Interviewer: The target is primate zinc finger protein 100-like, possibly just part of it: MIHTGEKPYKCEECGKAFHSRSHLTQHTMIHTGEKPYKCAECGKAFNSRSHLTKHTVIHTGEKPYKCEECGKAFHMRSCLTRHTMTHAGEKPYKCEECGKAFHIHSHVTRHRMMHTGEKPYKCEECGKAFHIRSRLTRHTMIHTGEKPYKCAECGKAFNSRSYLTKHTVIHTGEKPYKCEECGKAFHFGSNLSQHTMIHTGEKPYKCEECGKAFHICSRLTQHRMMHAGEKRYK

The starting design is an 83-residue minibinder: SLSEDEREVIMSIASNLQEAIDIMENTENFTKEILLRIDDLIREAEDKAMYFYKKFPDNTYMTQMLYALVDDLFDMLDPILAQ

Folding the sequences together gives this model.
Amino acid sequence: MIHTGEKPYKCEECGKAFHSRSHLTQHTMIHTGEKPYKCAECGKAFNSRSHLTKHTVIHTGEKPYKCEECGKAFHMRSCLTRHTMTHAGEKPYKCEECGKAFHIHSHVTRHRMMHTGEKPYKCEECGKAFHIRSRLTRHTMIHTGEKPYKCAECGKAFNSRSYLTKHTVIHTGEKPYKCEECGKAFHFGSNLSQHTMIHTGEKPYKCEECGKAFHICSRLTQHRMMHAGEKRYK
Amino acid sequence: SLSEDEREVIMSIASNLQEAIDIMENTENFTKEILLRIDDLIREAEDKAMYFYKKFPDNTYMTQMLYALVDDLFDMLDPILAQ
């Protein structure tokens, strides 16, 4: 819920009003260019604690794709792949048949299947075939709808314990993550982070080819496909 | 730089993946049919990426990027399926 109490502290430069002197002080830094609040993770500076707090939420998002050579972590496989290509020369995964080398194990695995042409993992329900077992596993979950992990509180079912665990958070507080600017509430901090980036203009997903920035991973992915094909649509 | 033939295949892959993203972002109720459509789009993109590698084996950089993009799309489907 947004509080609408008095705003007795006014900026002498622009006339904007604030609830507290500390808010006014932080606001006036806009006029001076000061950015005293720095992210401990990346060093990016901000003119308010609220902006720093909203920004640091991007670092609490998962970075599950880690470079085995240097330990740097990424939100997306494509970002890790581009990064590993910058490491000079090392491609530890080699195809025994033709000698081609790859930075990532799954790429050499997929490459080896090109020599055989096989799709050994077939769906018994619809006959569709896959190169990789995890692709078939995901596909069969669509057909069966199997969700063996059930919430004891509401009975909602999930196909992984990880998502069940994340789900149970909603029972401890309905939508605990509230946007300070518009009052919209969210079940998860990552949803609030994504939402508040619209208010702050934070766009952490940057295209290295042209510099265009995006709020979310899927938009950067979509944009990178445009560069690959030089097309904007379809 | 890319040849015209390379660009054609890449554009076809991009079309599949863009449609999958559009469906994932604009759907409120994921039915079985919608999920199968998304899965098909990404699977077809994977097949096309493997075709790209077979036809243009010297462009390993682009092949690896195409595979990584396909993997990203499959990963995006996981949280949808978990709900």

Where do they meet?

Designer: The binder's second and third helices face several zinc fingers rich in arginine, lysine and histidine, while its first helix lies near the target's C-terminal end. Every structure and outcome here is computed, with nothing measured.

Interviewer: The first step pairs p.Glu25Thr with p.Gln64Glu. Binder Glu25 hydrogen-bonds to target Ser218, and Gln64 rests against target Met85 and His107. Is predicted binding weaker?

Designer: No, stronger, so this becomes the running best. Thr25 only grazes the target, but Glu64 hydrogen-bonds to target His103 and His107 and reaches Phe102. An acid plausibly suits those histidines, though neither mutation is tested alone.

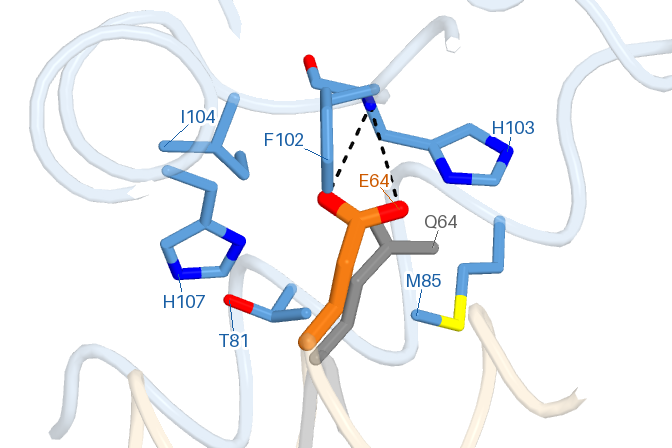
Close-up of p.Gln64Glu by target Met85, Phe102, His103 and His107, with the old side chain gray, the new one orange and target residues blue. The close-ups each come from a single predicted structure, whose polar contacts are dashed; the text counts only contacts that most of the models share.

Interviewer: In the second helix, Leu35 touches target Ile142, and Asp40 forms a salt bridge with target Lys128. Do p.Leu35Phe and p.Asp40Tyr together favour binding or disfavour it?

Designer: They are predicted to disfavour it, and we drop them. No reliable binding arrangement emerges. Losing the salt bridge or crowding Ile142 could be responsible.

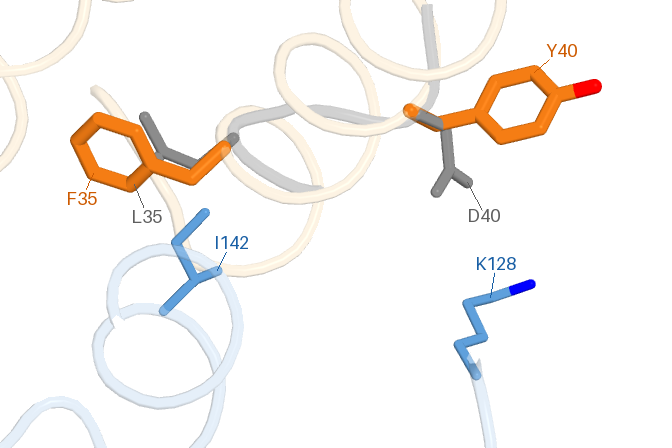
p.Leu35Phe and p.Asp40Tyr beside target Lys128 and Ile142.

Interviewer: Binder Gln18 brushes target Gln222, and Leu81, late in the third helix, lies against target Arg138 and Ile142. Say whether p.Gln18Met with p.Leu81Lys hurts or helps.

Designer: It hurts predicted binding badly, leaving no trustworthy complex, so neither stays. Lysine would put positive charge beside Arg138 and weaken a hydrophobic contact, but this step cannot separate the mutations.

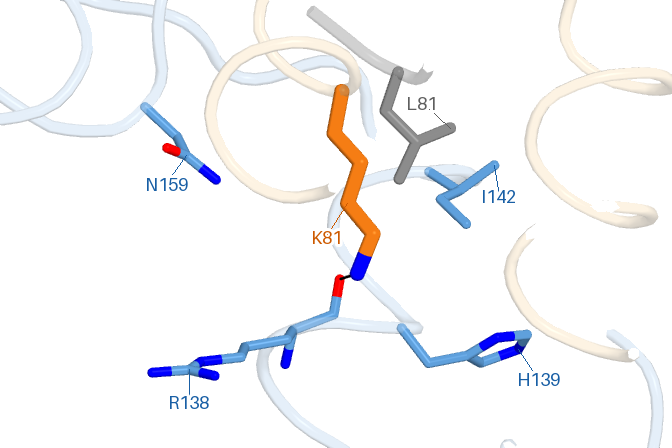
p.Leu81Lys near target Arg138, His139, Ile142 and Asn159.

Interviewer: Back to binder Glu64, bonded to target His103 and His107. With p.Glu64Asp, would you call the result a stronger or weaker binder?

Designer: Neither; the prediction is comparable, and Glu64 stays. The shorter Asp64 keeps target Met85 and the His107 bond but loses Phe102 and His103. Perhaps charge matters more here than reach.

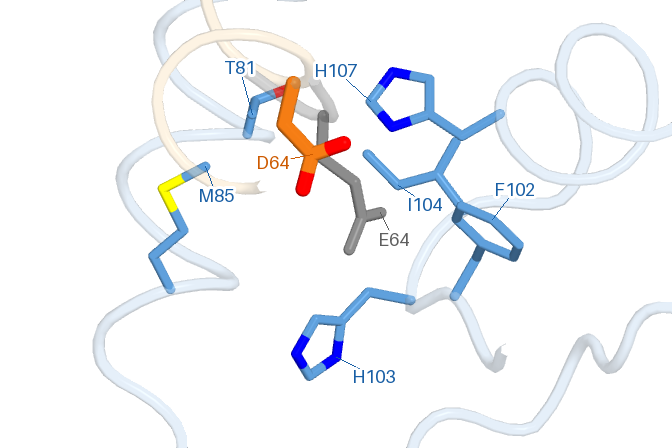
p.Glu64Asp by target Met85, Phe102, His103 and His107.

Interviewer: Now p.Glu64Asp, at that same histidine contact, comes with p.Leu73Phe. Binder Leu73 has no consistent target contact. Does the binder hold on any differently?

Designer: Not really, as modelled, so the running best stands. Asp64 again bonds to target His107, and Phe73 only skims target Gln222, apparently adding little useful surface.

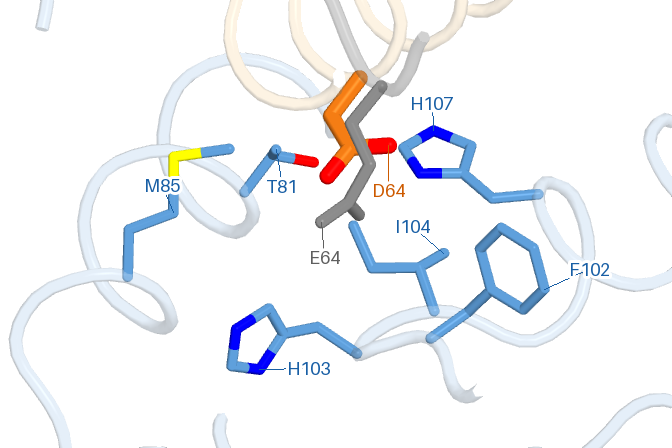
p.Glu64Asp among target Thr81, Met85, His103 and His107.

Interviewer: Glu46, in the second helix, makes salt bridges with target Arg110 and Arg135. Does p.Glu46Tyr weaken binding?

Designer: Yes, it is predicted to be far weaker, and is discarded. The binder finds no dependable placement. This mutation comes alone, and the likely cause is replacing the charge that pairs with both arginines with a bulky neutral ring.

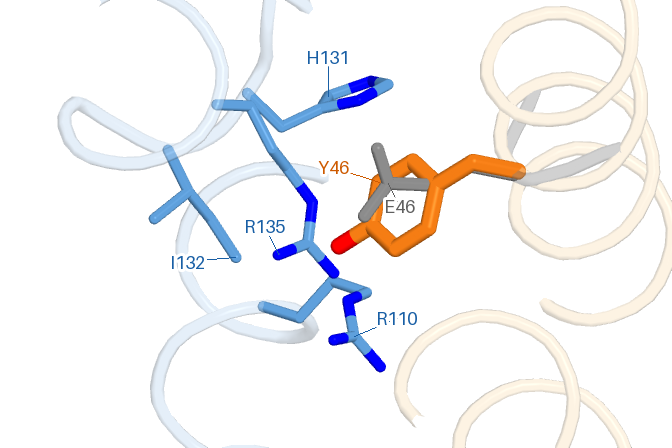
p.Glu46Tyr laid onto the earlier design's pose, near target Arg110 and Arg135.

Interviewer: Take p.Glu46Arg, at those same salt bridges, with p.Tyr67Phe. Binder Tyr67 leans on target His107 and Arg110. Is binding favoured or disfavoured?

Designer: Strongly disfavoured in the prediction, with no convincing complex, so both are dropped. Arg46 would probably repel the target's arginines, consistent with this position needing an acid. The cost of removing Tyr67's hydroxyl is unknown.

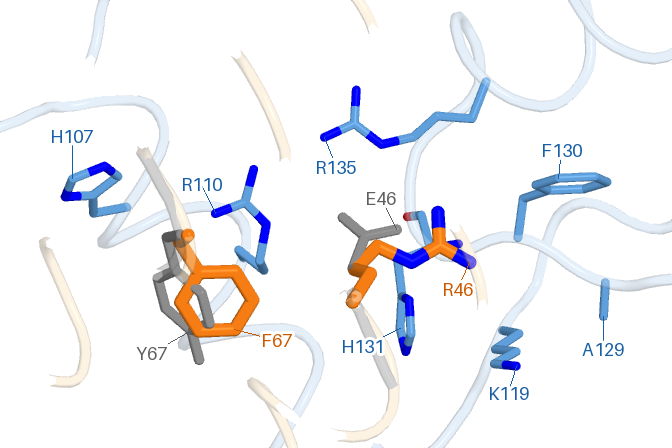
p.Glu46Arg and p.Tyr67Phe laid onto the earlier design's pose, near target His107, Arg110 and Arg135.

Interviewer: In the running best, first-helix Leu17 makes no lasting target contact, while third-helix Phe74 lies against target Arg135 and Arg138. Do p.Leu17Gln and p.Phe74Trp hurt or help?

Designer: Neither, by prediction, and they are not kept. Gln17 hydrogen-bonds to target Gln222, and Trp74 meets the same arginines. Aromatic rings stack well with arginine, but the larger ring shows no advantage in this pairing.

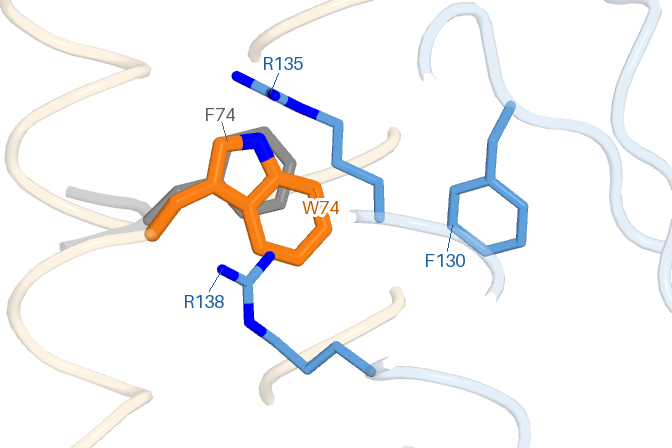
p.Phe74Trp beside target Phe130, Arg135 and Arg138.

Interviewer: And p.Phe74Tyr alone, against those same arginines: stronger or weaker?

Designer: Stronger in the model, making it the running best. Tyr74 keeps the same partners, and the backbone of binder Gln83 regains a hydrogen bond to target Lys147. A more polar ring may suit the charged surroundings, but the hydroxyl shows no hydrogen bond, so the contacts don't fully explain the gain.

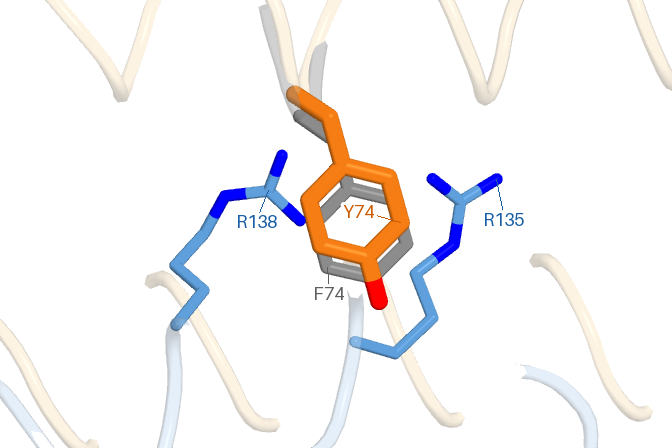
p.Phe74Tyr with target Arg135 and Arg138.

Interviewer: Binder Met65, in the third helix, touches target Arg82 and Met85. Does p.Met65Leu change its hold?

Designer: Not really; predicted binding is much as before, and Met65 stays. Leu65 loses Arg82 and scarcely reaches Met85, suggesting this packing contributes little.

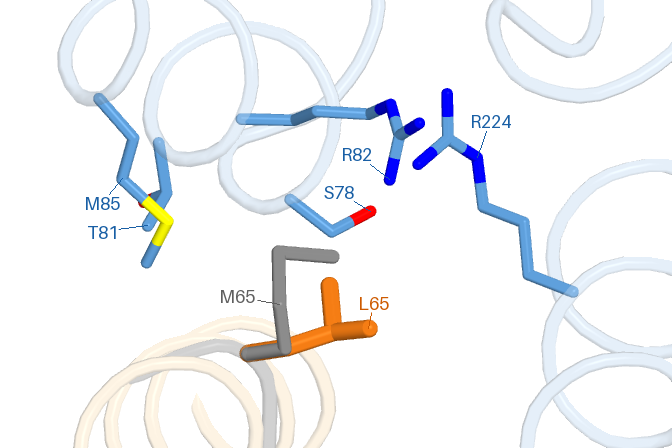
p.Met65Leu near target Arg82 and Met85.

Interviewer: Binder Met50 contacts target Arg110 and His131. Binder Asp71 touches target Arg77 and forms salt bridges with Arg110 and Arg135. Do p.Met50Gln and p.Asp71Phe make a weaker binder?

Designer: Yes, far weaker as computed, with no credible docking, so both go. Asp71 shares its arginines with Glu46, which makes the lost charge my suspect, although Gln50 may contribute.

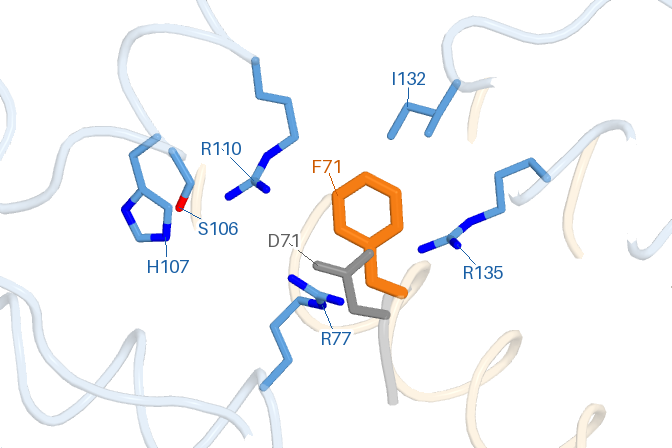
p.Asp71Phe near target Arg77, Arg110 and Arg135.

Interviewer: Binder Leu77, in the third helix, only just reaches target Arg138. Does p.Leu77Ile favour binding or disfavour it?

Designer: Neither, the prediction suggests, so Leu77 remains. Ile77 sits more firmly against Arg138, but exchanging similar hydrophobic side chains probably changes too little.

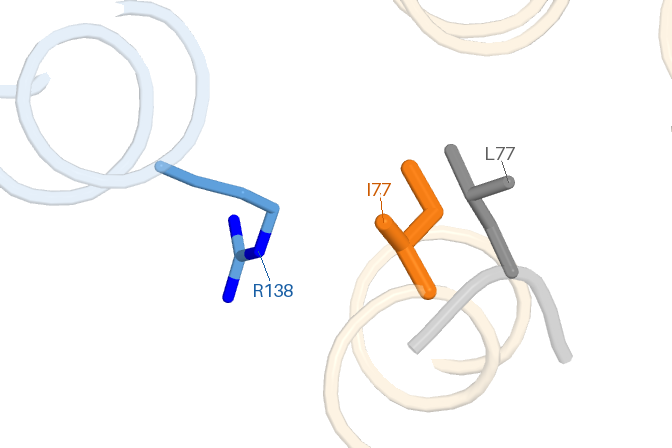
p.Leu77Ile next to target Arg138.

Interviewer: Arg7, in the first helix, rests on target Arg232 and Tyr233. Does p.Arg7Ala hurt or help?

Designer: Neither, as modelled, and it is not carried forward. Ala7 touches target Gly229 instead. The long side chain's contacts with the target's tail seem dispensable.

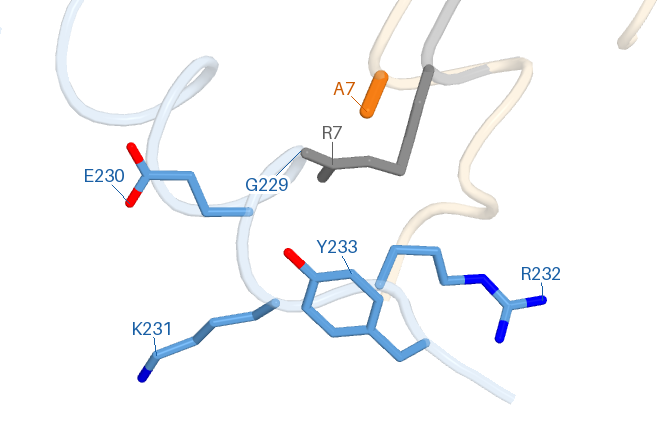
p.Arg7Ala by target Gly229, Arg232 and Tyr233.

Interviewer: Tyr53, late in the second helix, lies against target Phe102, His111 and Met114. Would p.Tyr53Asp give a stronger or weaker binder?

Designer: A much stronger one, by prediction, and it becomes the running best. Asp53 gives up Phe102 and Met114, but forms a salt bridge with target Lys100 and a hydrogen bond with His111. Binder Thr60 also settles against Lys100. Pairing with that lysine appears to be worth more than the ring's packing.

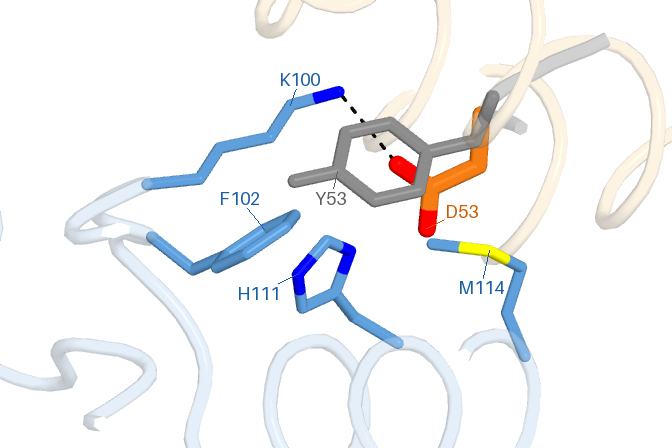
p.Tyr53Asp among target Lys100, Phe102, His111 and Met114.

Interviewer: Binder Gln18 now hydrogen-bonds to target Gln222. With p.Gln18Met alone, does the binder hold on differently?

Designer: Not really, in the prediction, so Gln18 stays. Met18 trades the bond for packing against target Met225. That tolerance points to p.Leu81Lys as the trouble in the earlier pair, though the surrounding design has since changed.

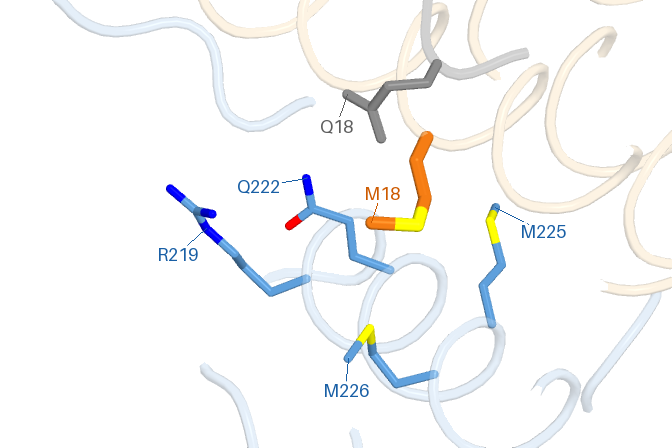
p.Gln18Met near target Gln222 and Met225.

Interviewer: Which design is best overall?

Designer: The one carrying p.Glu25Thr, p.Tyr53Asp, p.Gln64Glu and p.Phe74Tyr, predicted to bind far better than the start: SLSEDEREVIMSIASNLQEAIDIMTNTENFTKEILLRIDDLIREAEDKAMYFDKKFPDNTYMTEMLYALVDDLYDMLDPILAQ

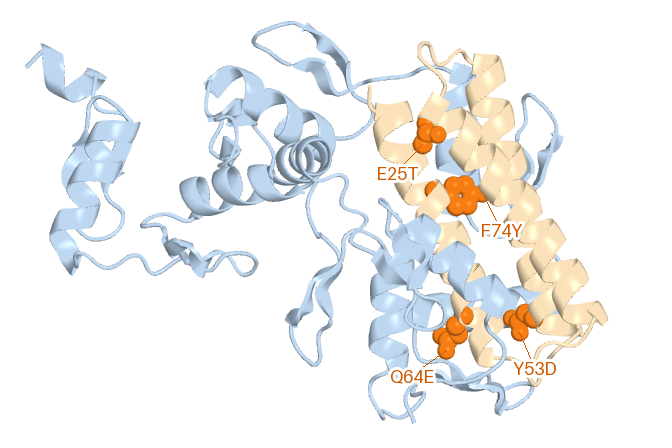
The whole final complex, with the target pale blue, the binder pale orange and side chains that differ from the start as orange spheres.

Interviewer: So what does this target want from a binder?

Designer: The predictions favour acids facing its basic residues. Binder Glu46 and Asp71 pair with target Arg110 and Arg135, Asp53 with Lys100, and Asp40 with Lys128, while either acid at binder position 64 serves target His107. They also favour tyrosine at binder position 74 against target Arg135 and Arg138, and keeping binder Leu35 and Leu81 against target Ile142. The first helix and binder positions 65, 73 and 77 look tolerant of the changes tried.

They disfavour replacing the paired acids with aromatic rings, or putting positive charge beside the target's arginines. The clearest evidence is at binder positions 46 and 53; the cautions at 35, 40, 71 and 81 rest on paired mutations.